Engineer: The target is phosphoenolpyruvate–glycerone phosphotransferase from Thermococcus: MKLWEGTDMLSILILSHSPDVAKGVKDICLQMAPENVIIEAIGGTKEGKLGIDAERVVLTLKELIKKSDGVIILGDIGSTILAAKNAIQMCDNPKKVRLVDSPLVEGSIVAAVEAYLGSSLEEVAKKAEEVKFASKL

The starting nanobody, numbered sequentially along its chain, is: QVQLVESGGGLVQAGGSLRLSCVVSGSDFDIYLMGWYRQAPGKQRELVAAIGSGGGTRYVDSVKGRFTISKDNAKKTVYLQMNSLKPEDTADYFCNLRIFDGGIKEVWGQGTQVTVSS

Co-folded model of the target and the binder:
Amino acid sequence: MKLWEGTDMLSILILSHSPDVAKGVKDICLQMAPENVIIEAIGGTKEGKLGIDAERVVLTLKELIKKSDGVIILGDIGSTILAAKNAIQMCDNPKKVRLVDSPLVEGSIVAAVEAYLGSSLEEVAKKAEEVKFASKL
Amino acid sequence: QVQLVESGGGLVQAGGSLRLSCVVSGSDFDIYLMGWYRQAPGKQRELVAAIGSGGGTRYVDSVKGRFTISKDNAKKTVYLQMNSLKPEDTADYFCNLRIFDGGIKEVWGQGTQVTVSS
């Protein structure tokens, strides 16, 4: 019988059509939240072109569900959102997953900071989604 | 040229209270993550408390229930309310802000000394 770790830790899964965008967003988030949160980024096809590797999204999500108390997913555009929805349907514990409707960069930063601070899955998702209402001008 | 100025330190007897303040100046107050750190003589600087733009907070275990971090966005100020102070809380206390400002990742204040006598 395996026991959970004694720490409450969340994961953030960053999805983009571009491998460089996904990695760049992860790098920005790590500057703000360098510990106490797991951050993974997936972008591009298996060949490294624009697109999304849906199989990798599924496998990574299943791994993150196992490694953490919950997973926040953010994506950039339509087909990454569809890949996320499909991956959630294919996992065993969808209650541990929140697909956040937020701008990819700004939403990921807020999610990373709140997760680093130890906020619950629901609170992290809520705060990240509120970013879509914030003006940058 | 964001600057942080701490205040509120001093000498206090064990069991007493202090309120530290950190005033942010120099640019728009775009707060993602702010925190209080402390450094005792001969020790490494450690996180004491942090607060995020979404209102989440984090404390080191040794201060939970005794210290409260808060912020006032209108005054561009971060506070650390320190209650039930112990001699082991004696340290220089530093305010920290993590920012995106060119190549600058963090801004530190000059510190304020807290001394807790038995």

Analyst: Every complex here is a model, and every binding outcome is a prediction drawn from it rather than a measurement.

Engineer: The first step changes the nanobody with Tyr32Trp in CDR1 and Gly55Ser in CDR2. What happens?

Analyst: The pair is predicted to impair binding severely. In the starting design, Tyr32 rests against the target's Met32 and Ile109, and the backbone of Gly55 hydrogen-bonds to the target's Glu114. The variant has no reliable placement. Tryptophan may be too bulky, or the loop may need glycine's flexibility, but the mutations cannot be judged separately.

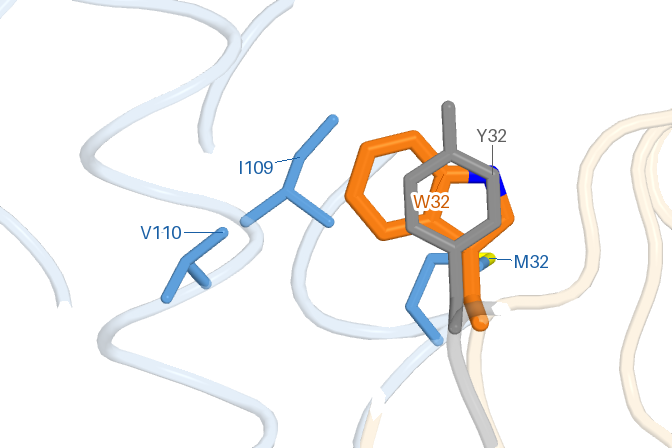
Tyr32Trp near target Met32, Ile109 and Val110, with the old side chain gray, the new one orange and target residues blue. Here and below, any dashes link polar atoms that lie close in one sampled model; the discussion ignores those that don't recur across predictions.

Engineer: What about Phe100Ile, in CDR3?

Analyst: The calculation favors it, so it becomes the template, the design that the next mutations build on. Phenylalanine contacts the target's Ile28, Gln31, Met32 and Ile109, and isoleucine keeps all but Ile109. The binder's Arg98 also loses its hydrogen bond to the Met32 backbone. These losses don't explain the gain, though a branched aliphatic chain may fit this largely nonpolar helical surface better than a flat ring.

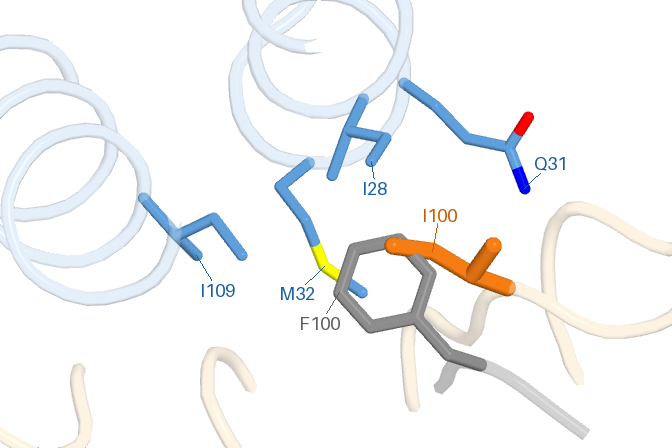
Phe100Ile with target Ile28, Gln31, Met32 and Ile109.

Engineer: And Ile100Val at that same position?

Analyst: Affinity is expected to drop sharply. Ile100 nestles among the target's Ile28, Gln31 and Met32, whereas the valine variant finds no convincing arrangement. Valine is just one carbon smaller, which suggests that this spot needs isoleucine's extra reach. Ile100 stays.

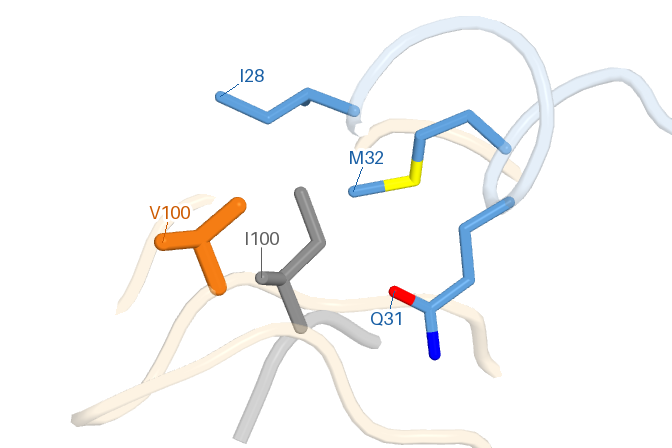
Ile100Val beside target Ile28, Gln31 and Met32.

Engineer: How does Arg58Glu in CDR2 fare together with Arg98Trp in CDR3?

Analyst: They are strongly disfavored by the calculation. In the template, Arg58 hydrogen-bonds to the backbone of target Tyr116 and leans on Leu117, while Arg98 bonds to the Gln31 backbone and touches Pro34. The variant cannot be positioned with any certainty. Glutamate cannot donate a hydrogen bond to a backbone carbonyl, and tryptophan is much stiffer than arginine, so either could be responsible.

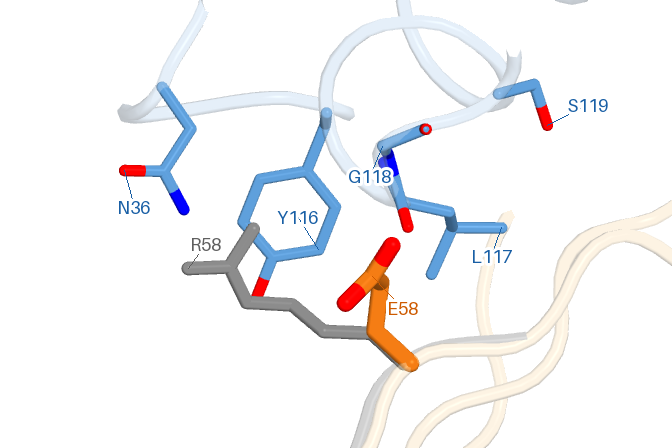
Arg58Glu, laid onto the earlier design's pose, near target Tyr116, Leu117 and Ser119.

Engineer: What does Arg98Gln do on its own?

Analyst: It is predicted to impair binding greatly. The model no longer settles on a complex, so Arg98's contacts with the target's Gln31 and Pro34 have no dependable replacement. Glutamine can also donate hydrogen bonds, but it is shorter and neutral, so arginine's length or charge probably matters here.

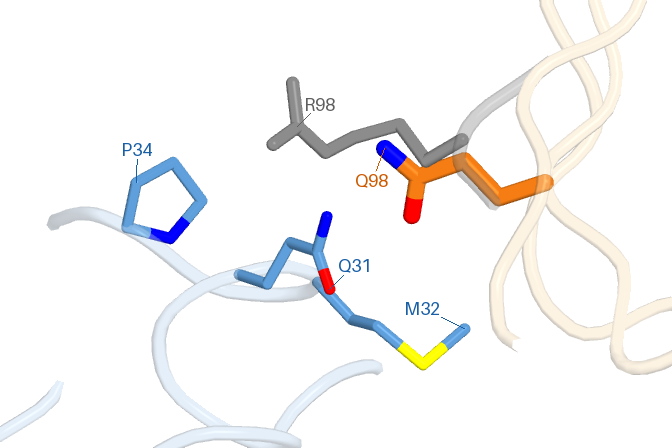
Arg98Gln with target Gln31, Met32 and Pro34.

Engineer: Next is Ala50Thr, in CDR2.

Analyst: Expect a large reduction in affinity. Ala50 only grazes the target's Leu117, yet the threonine variant has no trustworthy binding geometry. So faint a contact hardly explains that, although there may be no room for a branched side chain.

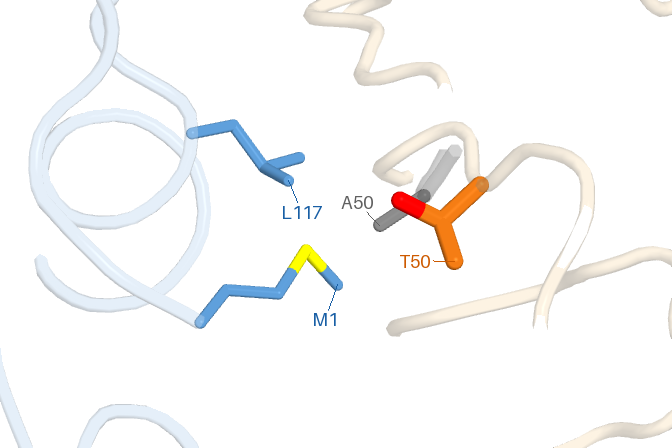
Ala50Thr near target Met1 and Leu117.

Engineer: What comes of Leu33Tyr, in CDR1?

Analyst: The calculation weighs heavily against it, and the template is unchanged. Leu33 sits against a hydrophobic helical patch made of the target's Val113, Tyr116 and Leu117. With tyrosine, the nanobody's position becomes uncertain. A large ring with a polar tip plausibly fits poorly where leucine lies.

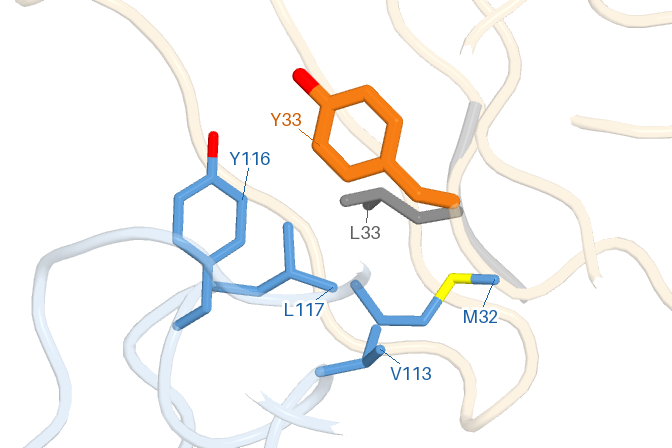
Leu33Tyr, laid onto the earlier design's pose, with target Val113, Tyr116 and Leu117.

Engineer: How about Gly54Thr with Gly56Thr, both in CDR2?

Analyst: Together they are expected to enhance affinity, and both enter the template. The glycines can offer only backbone hydrogen bonds, Gly54 to the target's Glu114 and Lys127, and Gly56 to Glu114. Each threonine hydrogen-bonds to Glu114 and Lys127, with Thr54 also lying against Lys127 and Thr56 against Leu117. Threonine's hydroxyl and methyl groups seem suited to this border between charged and nonpolar surface.

Elsewhere, the binder's Leu47, Ala50 and Arg58 gain contact with the target's Trp4, while Tyr32 leaves Val110 and Arg58 loses its bond to the Tyr116 backbone. Neither mutation can take the credit alone.

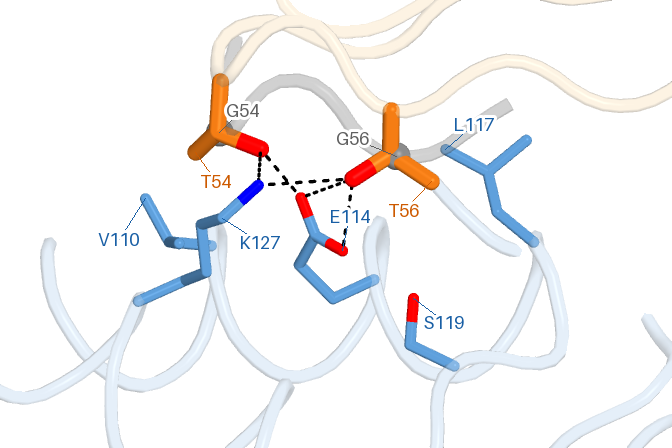
Gly54Thr and Gly56Thr with target Glu114, Leu117 and Lys127.

Engineer: What is the result for Tyr32Ser?

Analyst: It is predicted to impair binding. Tyrosine covers the target's Met32 and Ile109, but serine merely brushes Met32. A new hydrogen bond from the binder's Arg58 to target Ser119 apparently doesn't make up for the uncovered hydrophobic surface, so Tyr32 remains.

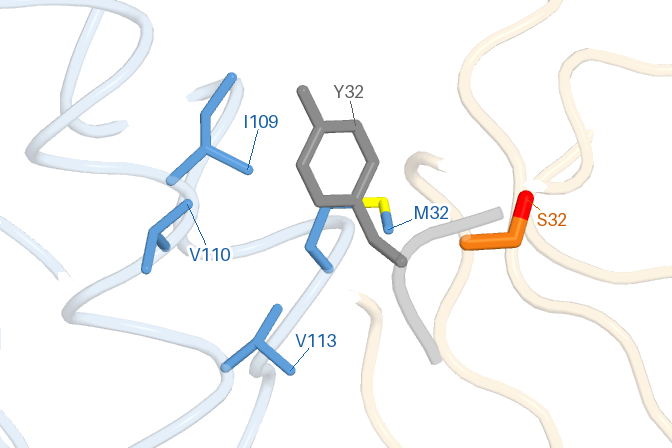
Tyr32Ser near target Met32, Ile109 and Val113.

Engineer: And Leu33Val combined with Thr54Gln?

Analyst: The calculation disfavors this combination. Valine keeps the target's Val113 but falls short of Tyr116 and Leu117. Glutamine loses Thr54's hydrogen bonds and only skims Val110, Glu114 and Lys127. The binder's Tyr32 also parts from Met32 and Ile109, and Ala50 from Trp4. The interface seems to loosen broadly, and either mutation could contribute.

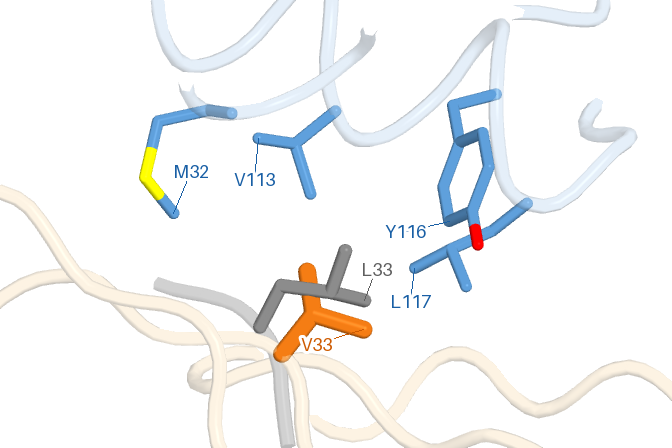
Leu33Val with target Val113, Tyr116 and Leu117.

Engineer: What if the mutation is Leu33Glu?

Analyst: A steep loss of affinity is expected. Leucine's contacts with the target's Val113, Tyr116 and Leu117 give way to a complex too uncertain to interpret. Burying a carboxylate against that hydrophobic patch would be costly, which is the likely reason.

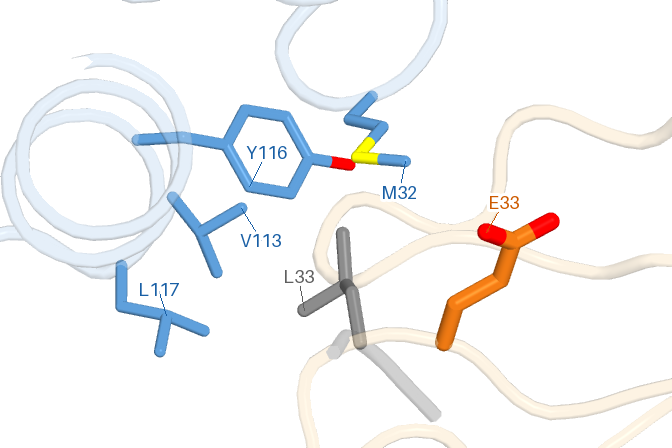
Leu33Glu beside target Val113, Tyr116 and Leu117.

Engineer: Now take Leu33Phe with Arg58Trp.

Analyst: This pair is predicted to impair binding and is not kept. Phenylalanine holds the target's Tyr116 and Leu117 but loses Val113. Tryptophan still touches Trp4 and Leu117, but lacks the hydrogen bond that Arg58 now makes to the Leu117 backbone.

The binder's Arg98 trades its bond to the Gln31 backbone for bonds to Tyr116 and the Met32 backbone. Thr56 gains nonpolar contact with Glu114, while Ala50 leaves Trp4 and Ile100 leaves Gln31. The rings may shift the whole fit, but their effects are not separable.

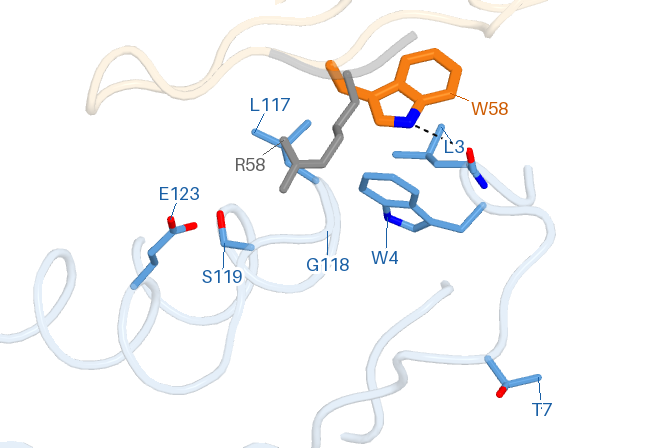
Arg58Trp with target Trp4, Leu117 and Ser119.

Engineer: Where does Ile99Thr, in CDR3, come out?

Analyst: Predicted binding is essentially unchanged, and the template keeps Ile99. Either residue hydrogen-bonds to the target's Gln31 through its own backbone, which probably explains why this side-chain swap matters so little.

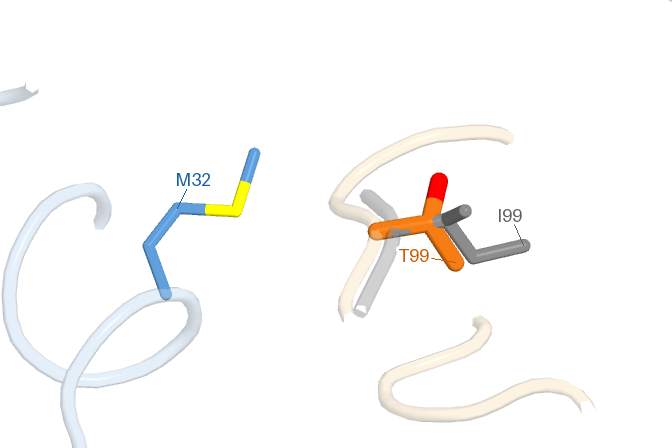
Ile99Thr near target Met32.

Engineer: What happens with Ile100Tyr?

Analyst: It is strongly disfavored by the calculation. Isoleucine engages the target's Ile28, Gln31 and Met32, while tyrosine retains only a glancing contact with Ile28. The backbones of the binder's Ile99 and Ile104 lose their hydrogen bonds to Gln31 too. Since phenylalanine is accommodated in the starting design, the added hydroxyl may be what displaces the loop.

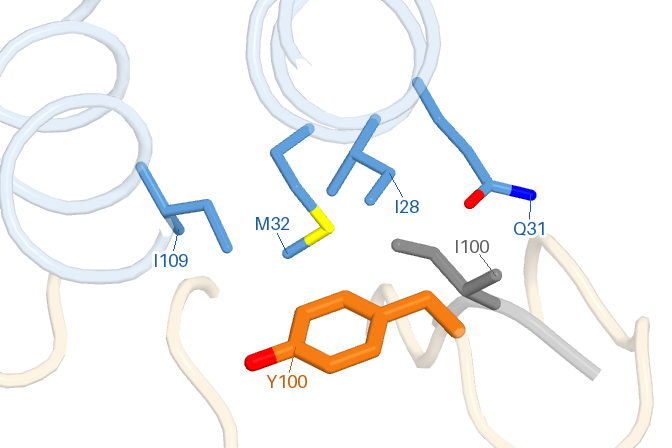
Ile100Tyr with target Ile28, Gln31, Met32 and Ile109.

Engineer: And Arg58Gln?

Analyst: That is predicted to improve binding, and it joins the template. Glutamine preserves arginine's contact with the target's Trp4 and its hydrogen bond to the Leu117 backbone, giving up only the nonpolar contact with Leu117. No added contact accounts for the gain. Perhaps a shorter, neutral donor makes the same bond at a lower cost in flexibility and shed water.

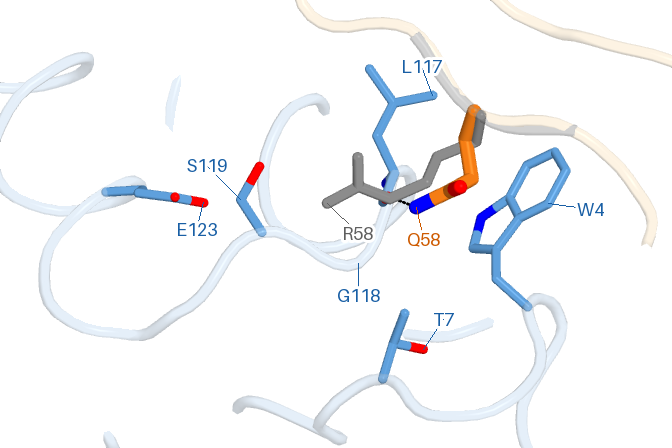
Arg58Gln with target Trp4, Leu117 and Ser119.

Engineer: What about Gln58Phe with Tyr59Trp, both in CDR2?

Analyst: They are expected to reduce affinity substantially. Phenylalanine still meets the target's Trp4 but cannot make glutamine's bond to the Leu117 backbone. Tyr59 lightly touches Trp4, whereas Trp59 has no lasting contact with the target. The binder's Ala50, Asp61 and Ile100 also lose Trp4, Glu5 and Gln31, respectively. The missing hydrogen bond may matter, but neither mutation is isolated.

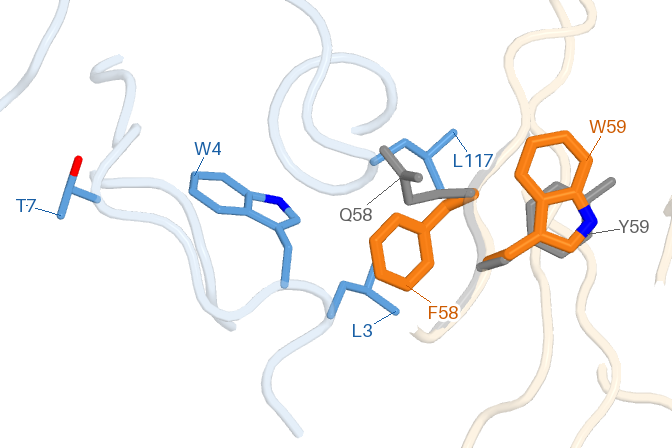
Gln58Phe and Tyr59Trp near target Leu3, Trp4 and Leu117.

Engineer: How does Thr56Asn do?

Analyst: The calculation disfavors it, so Thr56 stays. Threonine hydrogen-bonds to the target's Glu114 and Lys127 and lies against Glu114 and Leu117. Asparagine keeps the Glu114 bond and the Leu117 contact, but exchanges Lys127 for Ser119, and the close nonpolar contact with Glu114 passes to the binder's Thr54. Bridging the charged pair appears more valuable than reaching the serine.

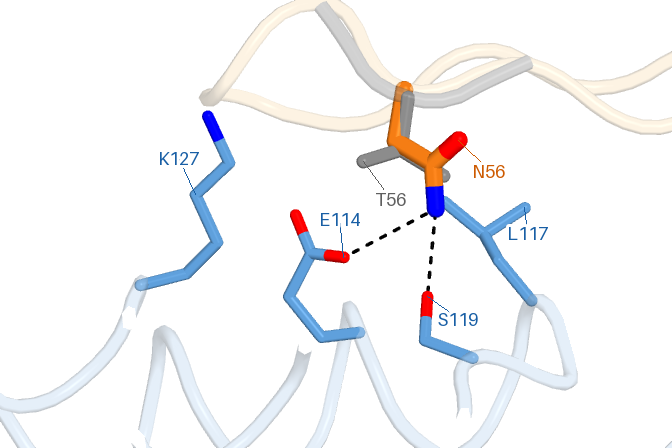
Thr56Asn with target Glu114, Leu117, Ser119 and Lys127.

Engineer: Which design is best overall?

Analyst: The one carrying Gly54Thr, Gly56Thr, Arg58Gln and Phe100Ile. It is predicted to bind far better than the start, and its interface is modeled with confidence. Its sequence is: QVQLVESGGGLVQAGGSLRLSCVVSGSDFDIYLMGWYRQAPGKQRELVAAIGSTGTTQYVDSVKGRFTISKDNAKKTVYLQMNSLKPEDTADYFCNLRIIDGGIKEVWGQGTQVTVSS

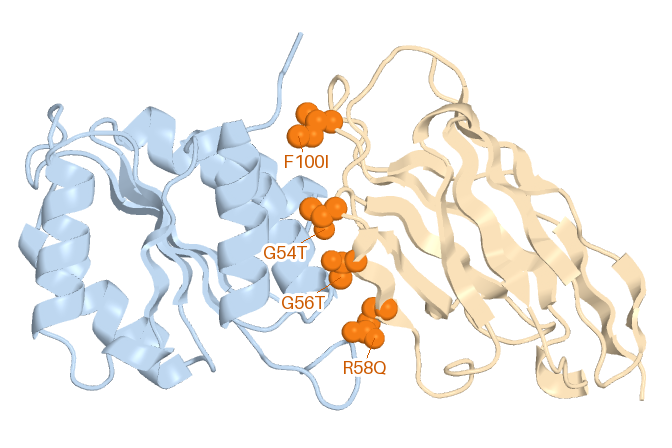
The whole final complex, with the target pale blue, the binder pale orange and side chains that differ from the start as orange spheres.

Engineer: So what does this target want from a binder?

Analyst: The predictions favor closely fitted hydrophobic side chains on its helices: the binder's Ile100 against Ile28, Gln31 and Met32, Tyr32 over Met32 and Ile109, and Leu33 against Val113, Tyr116 and Leu117. The target's Trp4 is met by the binder's Leu47, a small Ala50 and Gln58.

Around those patches, they favor hydrogen-bonding side chains of the right reach: threonines at binder positions 54 and 56 for Glu114 and Lys127, glutamine at 58 for the Leu117 backbone, and arginine at 98 for the Gln31 backbone. The binder's Ile99 and Ile104 hold Gln31 through their own backbones, and position 99 tolerates threonine.

The calculations argue against serine at binder position 32, tyrosine or glutamate at 33, threonine at 50, asparagine at 56, glutamine at 98, and valine or tyrosine at 100. Every variant that introduces an aromatic ring is also disfavored, though several carry another mutation, so the predictions favor matching shape and hydrogen bonds over adding bulk.